# Changing an antibody Fv against phosphoribosylpyrophosphate synthetase

Target, phosphoribosylpyrophosphate synthetase from Bacteroidota (residues unprefixed): MTKRSYTSLSEAVNDLVKEGYKENFRSEIDFIKALHSGHTYKPEDLVITEIFRFEGMTNPADSTELFVIETKDGVRGTMVVSFGAKHSQNEDLIRRIEVNRNSF

Starting Fv (heavy chain H:, light chain L:, each numbered sequentially): VH: QVQLQQPGAELVRPGASVKLSCKASGYTFTDHSINWFKQRPDQGLEWIGRILPYAGLVHYNQKFKDKAILTVDRSSSTAYMQLSSLTSEDSAVYYCTRRGGDPPLRFILHYWGQGTSVTVSS VL: DVVMTQTPLSLPVSLGDQASISCRSSQTLLDSSGNNWLHWYLQKPGQSPKLLIYKASNRASGVPDRFSGSGSGTDFTLKISRVEAEDLGVYFCSQSKDSQPTFGGGTKLEIK

Backbone model:
């Protein structure tokens, strides 16, 4: 397994897109949407294979997480989650997604 | 080597409760859900529910929502299932199980505990 | 709930025979990507279930090639071309297309 470390969100997303994680996922009220394809997923059909955290330099509470996601039907992408952005994301729905890091 | 360790047997009285354990090793406990199944000899395996140790979030089969409580202890990498108000219908073997970690098996139950045989008798 | 129905419930065989086990689901297990989310497990006496076949036709690691799975949608078959003593036990089909996994009632493979 290759461990990854990034200093910025844009660096991480750019690198992951180059590695084939091209979909952009967003949590809706009752489902997770793949923004490029328009497909929708139940959280049980997704896994989070890596998590990267980016803290705000002046306020740590402005933290952003980047979830690396694979779907049951083989789609790879990322989902950006910001603390405090609750009207655009369903945190309870996101918490149902299994963390299943790639094994060695 | 992923392992899920369960005690072999529990003998309990009707009306009592029992708390079954499932100790995980060989992987990062919070990375994978634990599913629980009931197996009686005259029926196949019935799914009771799953718990996601990362968030502690539980999804129950509606049939078992008033019978089972799923919890975890992250510090000991152990999942628990408490069964309440036991009757003879609860006599069964109970399994904890986990999905595979690699892409071909990532959404398929692959690792199983040895099972705990619960016998409810007076 | 997705109901899984296996036949037969008991399958007596002689060693070396071919065995065939049927599994039907109440809903299609074929997804839009062409995957059938139907799996086969063997449970030997005193043991937990062990994955044999995943996604209808793929053998799990270490499973001999005398085991084969076929079918699509709602009807699936597991075949054992030449039964050996180590193959005896109870076979289950299972689906994971739905968020609530379900299992068939089992087929006991036993010596005549």
């Amino acid at each position: 397994m290759t461990k990854r470390s990034y200093t910025s969100l844009s660096e991480a997303v750019n690198d992951l897109v180059k590695e084939g994680y091209k979909e952009n996922f967003r949590s809706e009220i009752d489902f997770i949407k793949a923004l490029h394809s328009g497909h929708t997923y139940k959280p049980e059909d997704l896994v989070i294979t890596e998590i990267f955290r980016f803290e705000g330099m002046t306020n740590p509470a402005d933290s952003t997480e980047l979830f690396v996601i694979e779907t049951k039907d083989g789609v790879r992408g990322t989902m950006v989650v910001s603390f405090g952005a609750k009207h655009s994301q369903n945190e309870d729905l996101i918490r149902r997604i299994e963390v299943n890091r790639n094994s060695f | 080597q992923v392992q899920l360790q369960q005690p072999g047997a529990e003998l309990v009285r009707p009306g009592a409760s029992v708390k079954l354990s499932c100790k995980a090793s060989g992987y990062t406990f919070t990375d994978h859900s634990i599913n629980w199944f009931k197996q009686r000899p005259d029926q196949g395996l019935e799914w009771i529910g799953r718990i996601l140790p990362y968030a502690g979030l539980v999804h129950y089969n509606q049939k078992f929502k008033d019978k089972a409580i799923l919890t975890v202890d992250r510090s000991s990498s152990t999942a628990y299932m408490q069964l309440s108000s036991l009757t003879s219908e609860d006599s069964a073997v109970y399994y904890c199980t986990r999905r595979g970690g690699d892409p071909p098996l990532r959404f398929i139950l692959h690792y199983w505990g040895q099972g705990t045989s619960v016998t409810v008798s007076s | 709930d997705v109901v899984m129905t296996q036949t037969p419930l008991s399958l007596p065989v002689s060693l070396g025979d071919q065995a065939s086990i049927s599994c039907r689901s109440s809903q299609t297990l074929l997804d839009s990507s062409g995957n059938n989310w139907l799996h086969w497990y063997l449970q030997k006496p005193g043991q937990s279930p062990k994955l044999l076949i995943y996604k209808a036709s793929n053998r799990a690691s270490g499973v001999p090639d005398r085991f084969s799975g076929s079918g699509s949608g709602t009807d699936f078959t597991l075949k054992i071309s030449r039964v050996e003593a180590e193959d005896l036990g109870v076979y289950f089909c299972s689906q994971s297309k739905d968020s609530q996994p379900t299992f068939g009632g089992g087929t006991k493979l036993e010596i005549k």

All structures and shifts in binding are computed predictions, unconfirmed by measurement.

## 1. H:Asp102 to His, H:Arg106 to Leu

In CDR-H3, H:Asp102 has no steady target contact, while H:Arg106 salt-bridges Glu70, hydrogen-bonds to Asn102 and rests against Val47 and Asn100. What happens when both lose their charge?

Result: Predicted affinity is lower, and no reliable pose emerges. Leucine cannot make arginine's polar bonds, a plausible cost, though histidine may contribute.

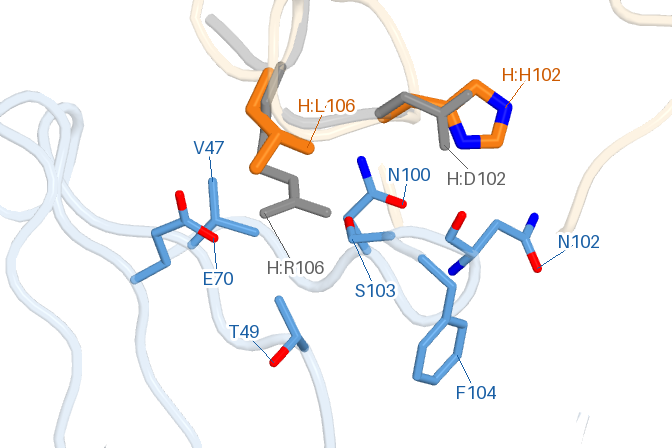
H:Asp102 to His and H:Arg106 to Leu near Val47, Glu70 and Asn102, with old side chains gray, new ones orange and target residues blue. Only one of the repeated predictions is pictured each time, with dashes for its possible hydrogen bonds; the text counts only contacts that most of the models share.

## 2. H:Gly100 to Leu, L:Ser99 to Tyr

H:Gly100 in CDR-H3 grazes Asn100, and L:Ser99 in CDR-L3 lies against Glu44. How do larger side chains fare here?

Result: The pair is predicted to destabilize the complex severely, leaving its geometry uncertain. Either residue might crowd the interface.

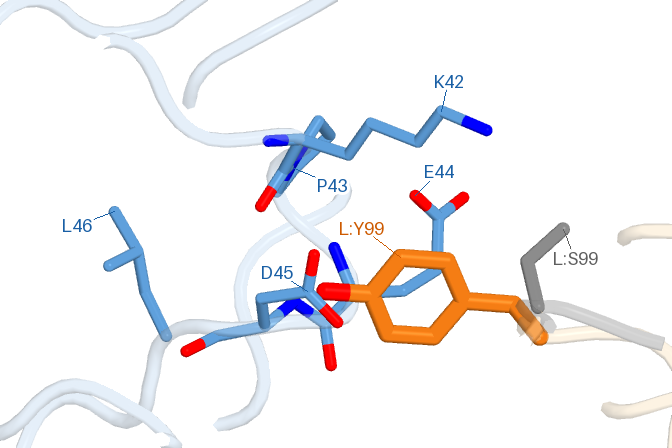
L:Ser99 to Tyr near Glu44 and Asp45, overlaid on the incumbent's pose.

## 3. H:Leu52 to Ile, H:Arg99 to Ile

H:Leu52 in CDR-H2 leans on Arg96, and H:Arg99 in CDR-H3 forms a salt bridge with Glu98. What does isoleucine at both positions do?

Result: This candidate ranks worse and cannot be placed confidently. Leaving Glu98 without its positive partner seems the likelier cause.

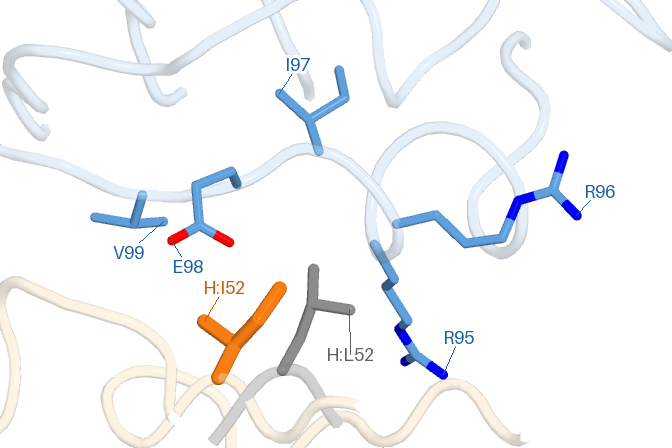
H:Leu52 to Ile near Arg95, Arg96 and Glu98.

## 4. H:Ser33 to Lys, H:Phe107 to Tyr

H:Ser33 in CDR-H1 hydrogen-bonds to Glu98. H:Phe107 in CDR-H3 nestles among Asp45, Leu46, Val47, Thr71 and Lys72. What follows from adding a charge to one and a hydroxyl to the other?

Result: The combination is computed to be strongly unfavorable, with no dependable pose. Lysine complements glutamate in charge but may be too long, and the hydroxyl may not fit.

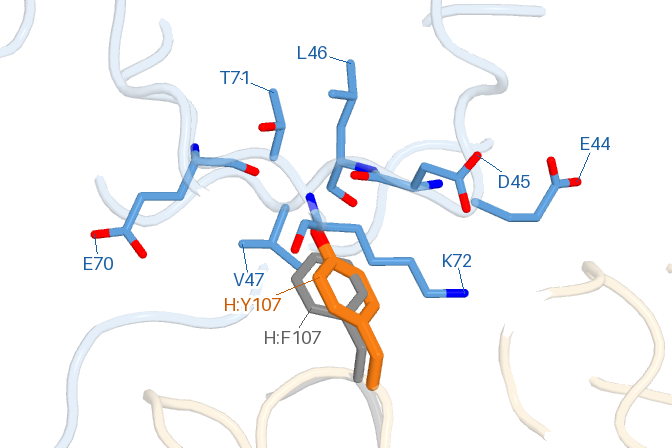
H:Phe107 to Tyr near Leu46, Val47 and Lys72, overlaid on the incumbent's pose.

## 5. H:Gly100 to Thr, H:Arg106 to Gln

H:Gly100 brushes Asn100, and H:Arg106 bonds with Glu70 and Asn102. How do neutral polar replacements compare?

Result: They are predicted to impair binding, and the pose is unresolved. Glutamine can hydrogen-bond but, like leucine, cannot salt-bridge Glu70. Threonine could also restrict a loop that relies on glycine's flexibility.

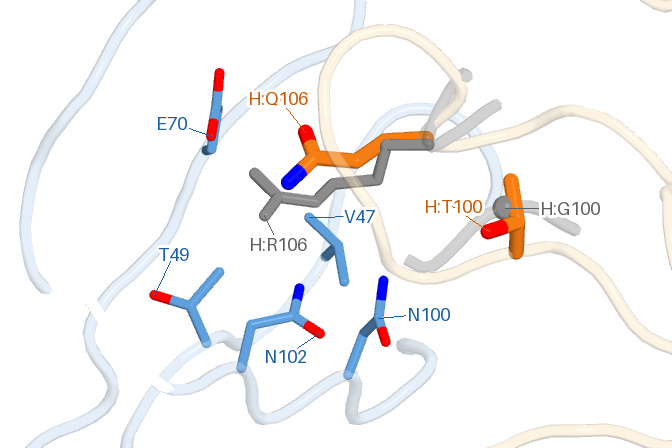
H:Gly100 to Thr and H:Arg106 to Gln near Glu70, Asn100 and Asn102.

## 6. H:Leu52 to Ile

H:Leu52 contacts Arg96. What does shifting its branch point do when nothing else changes?

Result: Predicted affinity is about the same, so the incumbent stays. Isoleucine keeps the Arg96 contact, though the H:Asp31 salt bridge to Arg101 and some packing elsewhere disappear. This tolerance points to H:Arg99 as the main liability in candidate 3.

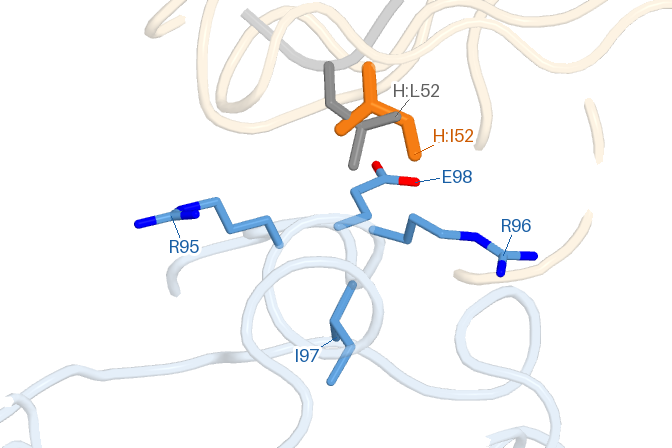
H:Leu52 to Ile beside Arg95 and Arg96.

## 7. H:Phe107 to Tyr

H:Phe107 sits between the Asp45–Val47 stretch and Thr71–Lys72. How much does one hydroxyl matter?

Result: The candidate ranks far worse and has no trustworthy pose. The site probably lacks room or a bonding partner for the hydroxyl. This change alone could account for candidate 4, leaving the effect of H:Lys33 unknown.

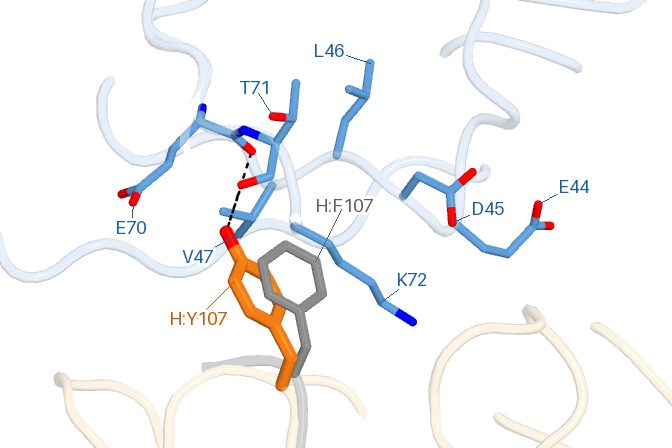
H:Phe107 to Tyr among Asp45, Leu46, Val47, Thr71 and Lys72.

## 8. H:Arg106 to Ser, H:Phe107 to Tyr

H:Arg106 reaches Glu70 and Asn102, and both residues touch Val47. What if tyrosine comes with a smaller neighbor?

Result: Predicted affinity is much lower, and the binding mode is unclear. Any room that serine frees fails to compensate for tyrosine, and serine cannot salt-bridge Glu70.

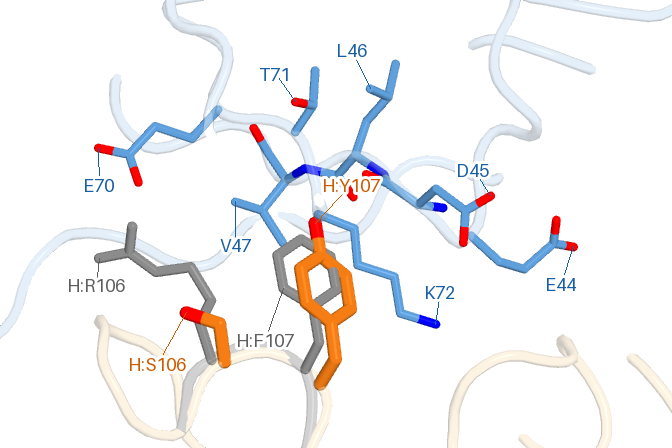
H:Arg106 to Ser and H:Phe107 to Tyr near Val47, Glu70 and Lys72, overlaid on the incumbent's pose.

## 9. H:His32 to Gln

H:His32 in CDR-H1 lies against Asn100 and shares a backbone hydrogen bond with Val99. What does a flexible amide do in place of the ring?

Result: The change is computed to be roughly neutral and is not kept. Glutamine hydrogen-bonds to the Val99 backbone, H:Asp31 switches its backbone bond from Asn100 to Val99, and H:Gly101 gains one to Asn100. Lost packing on Asn100 and Arg101 may offset these gains.

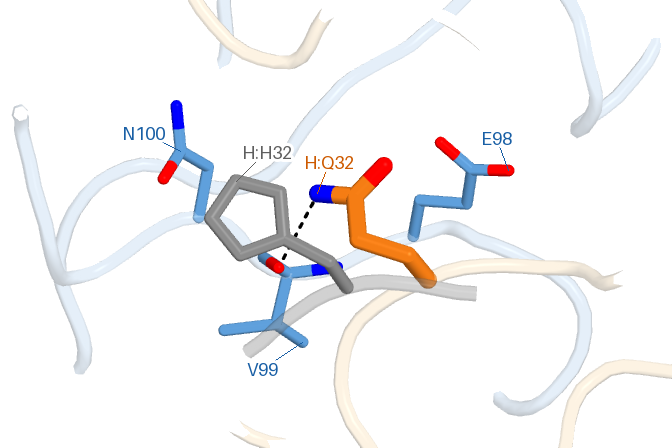
H:His32 to Gln beside Glu98, Val99 and Asn100.

## 10. H:His32 to Ile, H:Gly101 to Thr

H:His32 contacts Val99 and Asn100, while H:Gly101 in CDR-H3 only skims Asn100. How do two beta-branched residues fare?

Result: The pair is predicted to improve binding and becomes the incumbent. Isoleucine packs against Glu98 and Asn100, while threonine just brushes Asn100 and Ser103. H:Asp31 moves its backbone bond to Val99 and H:Tyr54 gains contact with Arg95, though some packing on Arg101 and Val47 goes. Closer nonpolar contact or a stiffer CDR-H3 could explain the gain, but neither change is isolated.

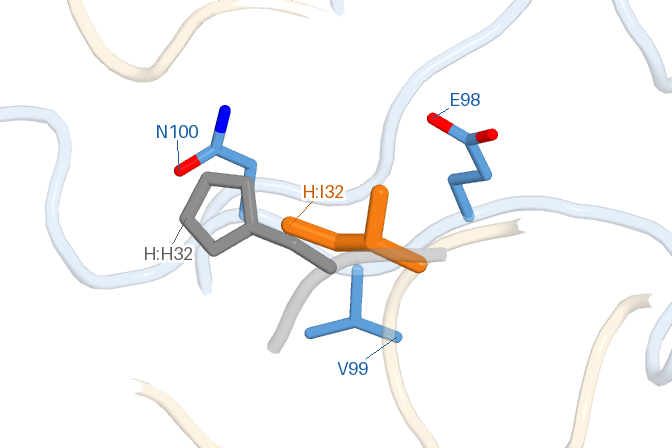
H:His32 to Ile beside Glu98, Val99 and Asn100.

## 11. H:Tyr54 to Arg

H:Tyr54 in CDR-H2 now rests on Arg95. What happens when an arginine faces that arginine?

Result: Predicted affinity is higher, and the change carries forward. H:Arg54 still packs against Arg95 and hydrogen-bonds to the backbones of Arg95 and Ile97. Carbonyl oxygens at the end of a helix are good acceptors for a guanidinium group, which probably outweighs the charge repulsion.

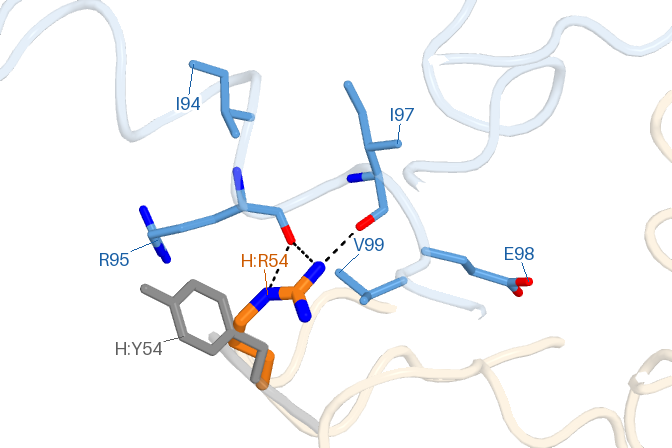
H:Tyr54 to Arg near Arg95, Ile97 and Val99.

## 12. H:Leu52 to Ile, H:Ala55 to Val

In CDR-H2, H:Leu52 lies against Arg96, and H:Ala55 now hardly reaches Arg95. What do these hydrophobic swaps do together?

Result: They are predicted to stabilize the complex, and both join the incumbent. Isoleucine retains the Arg96 contact, and valine packs against Arg95, whose long aliphatic stem offers nonpolar surface. Valine is the likelier contributor, since isoleucine alone was neutral, although that was in an earlier background.

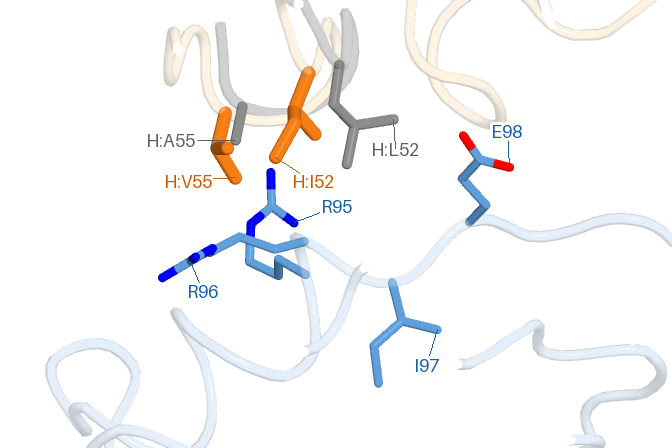
H:Leu52 to Ile and H:Ala55 to Val beside Arg95 and Arg96.

## 13. H:Ile32 to Tyr, H:Thr101 to Gly

H:Ile32 contacts Glu98 and Asn100, and H:Thr101 grazes Asn100. How does an aromatic ring fare with the original glycine restored?

Result: The candidate ranks worse than the incumbent. Tyrosine keeps both contacts and adds a hydrogen bond to Asn100, and glycine still grazes that residue, but H:Gly100 loses its backbone bond to it. The ring may displace CDR-H3, or glycine may loosen it.

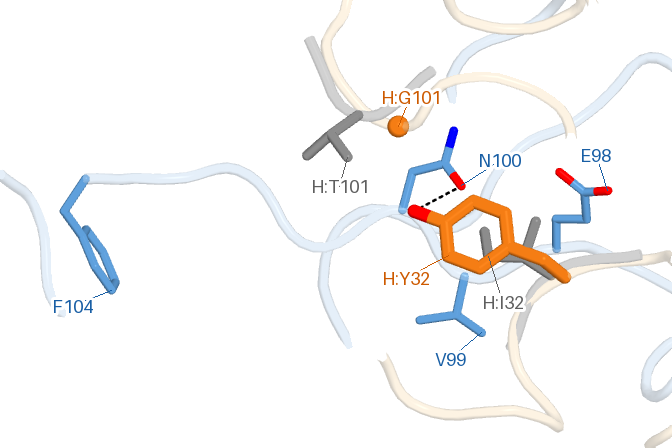
H:Ile32 to Tyr and H:Thr101 to Gly near Glu98, Val99 and Asn100.

## 14. H:Asp31 to Leu

H:Asp31 in CDR-H1 salt-bridges Arg101 and meets Val99 through packing and a backbone hydrogen bond. What does a similarly shaped, nonpolar residue do?

Result: The change is computed to be highly unfavorable. Leucine packs against Val99 and Arg101 but makes neither polar bond. H:Thr101 gains a backbone bond to Asn100, while H:Arg50 loses its salt bridge to Glu44, H:Arg54 a backbone bond to Arg95, and H:Arg106 its packing on Asn100. Since candidate 6 tolerated losing the Arg101 bridge, this wider disturbance probably matters too.

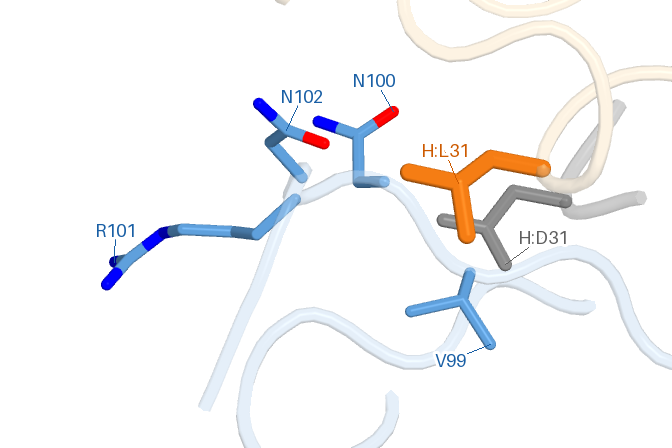
H:Asp31 to Leu near Val99 and Arg101.

## 15. H:Pro103 to Ala, L:Ser33 to Thr

H:Pro103 in CDR-H3 makes no lasting target contact, and L:Ser33 in CDR-L1 hydrogen-bonds to the Asp73 backbone. What do two modest changes add up to?

Result: They are predicted to impair binding greatly, with no convincing pose. The contacts do not explain so large an effect. Proline may hold the loop's shape, or threonine's methyl may crowd Asp73.

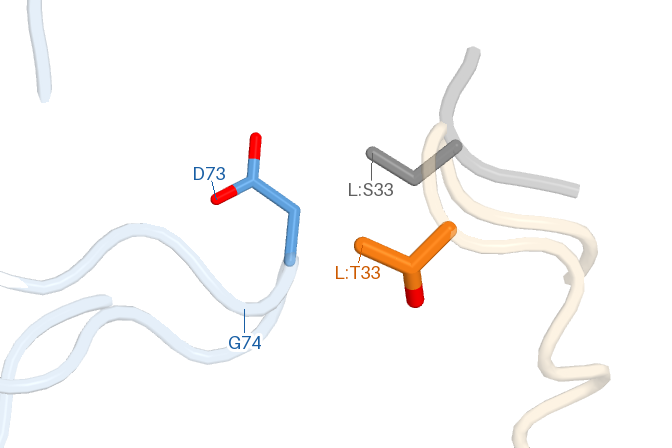
L:Ser33 to Thr beside Asp73 and Gly74.

## 16. H:Ser33 to Asn, H:Phe107 to Met

H:Ser33 bonds to Glu98 through both backbone and side chain, and H:Phe107 contacts Asp45–Val47, Thr71 and Lys72. What if one stays polar and the other hydrophobic, but their shapes change?

Result: This candidate ranks much worse, and its placement is uncertain. Methionine lacks the flat, rigid ring and asparagine is bulkier than serine, so either could be responsible.

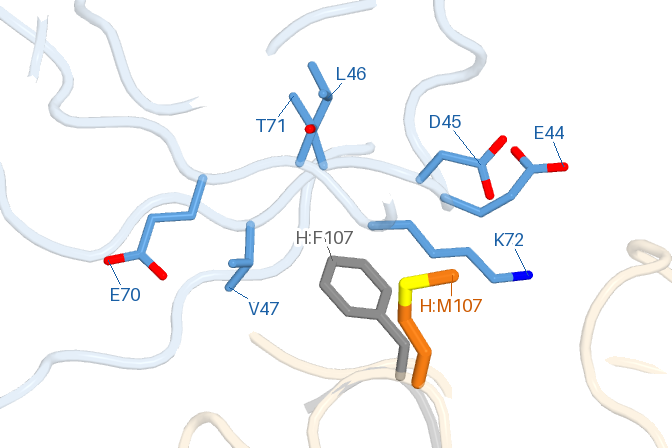
H:Phe107 to Met near Leu46, Val47 and Lys72, overlaid on the incumbent's pose.

## The best design and what the target wants

Candidate 12 is the best overall, carrying H:His32 to Ile, H:Leu52 to Ile, H:Tyr54 to Arg, H:Ala55 to Val and H:Gly101 to Thr. It ranks far better than the start, and its interface is predicted with confidence.

Final Fv: VH: QVQLQQPGAELVRPGASVKLSCKASGYTFTDISINWFKQRPDQGLEWIGRIIPRVGLVHYNQKFKDKAILTVDRSSSTAYMQLSSLTSEDSAVYYCTRRGTDPPLRFILHYWGQGTSVTVSS VL: DVVMTQTPLSLPVSLGDQASISCRSSQTLLDSSGNNWLHWYLQKPGQSPKLLIYKASNRASGVPDRFSGSGSGTDFTLKISRVEAEDLGVYFCSQSKDSQPTFGGGTKLEIK

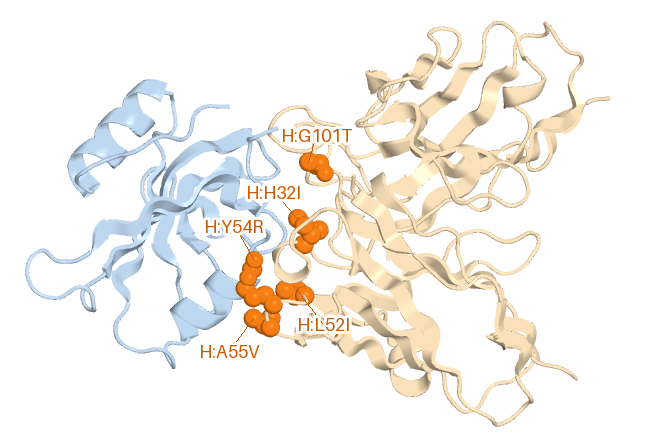
The whole final complex, with the target pale blue, the binder pale orange and side chains that differ from the start as orange spheres.

The predictions favor keeping phenylalanine at H:107, between Asp45–Val47 and Thr71–Lys72, and aspartate at H:31, beside Val99 and Arg101. They also favor H:Arg106 opposite Glu70, and H:Arg99 and the small, polar H:Ser33 opposite Glu98, although these were changed only in pairs. H:Arg50 pairs with Glu44, while the light chain holds Lys72 and Asp73 through L:Trp37, L:Ser33 and the CDR-L3 backbone.

Along Arg95–Asn100, the predictions favor branched hydrophobic residues at H:32, H:52 and H:55, with threonine at H:101 accompanying H:Ile32. At H:54 they favor arginine, which donates hydrogen bonds to the target's backbone.

They argue most directly against tyrosine at H:107 and leucine at H:31. On weaker, paired evidence, they also discourage neutralizing the CDR-H3 arginines, enlarging H:Gly100 or L:Ser99, and altering H:Pro103 or L:Ser33.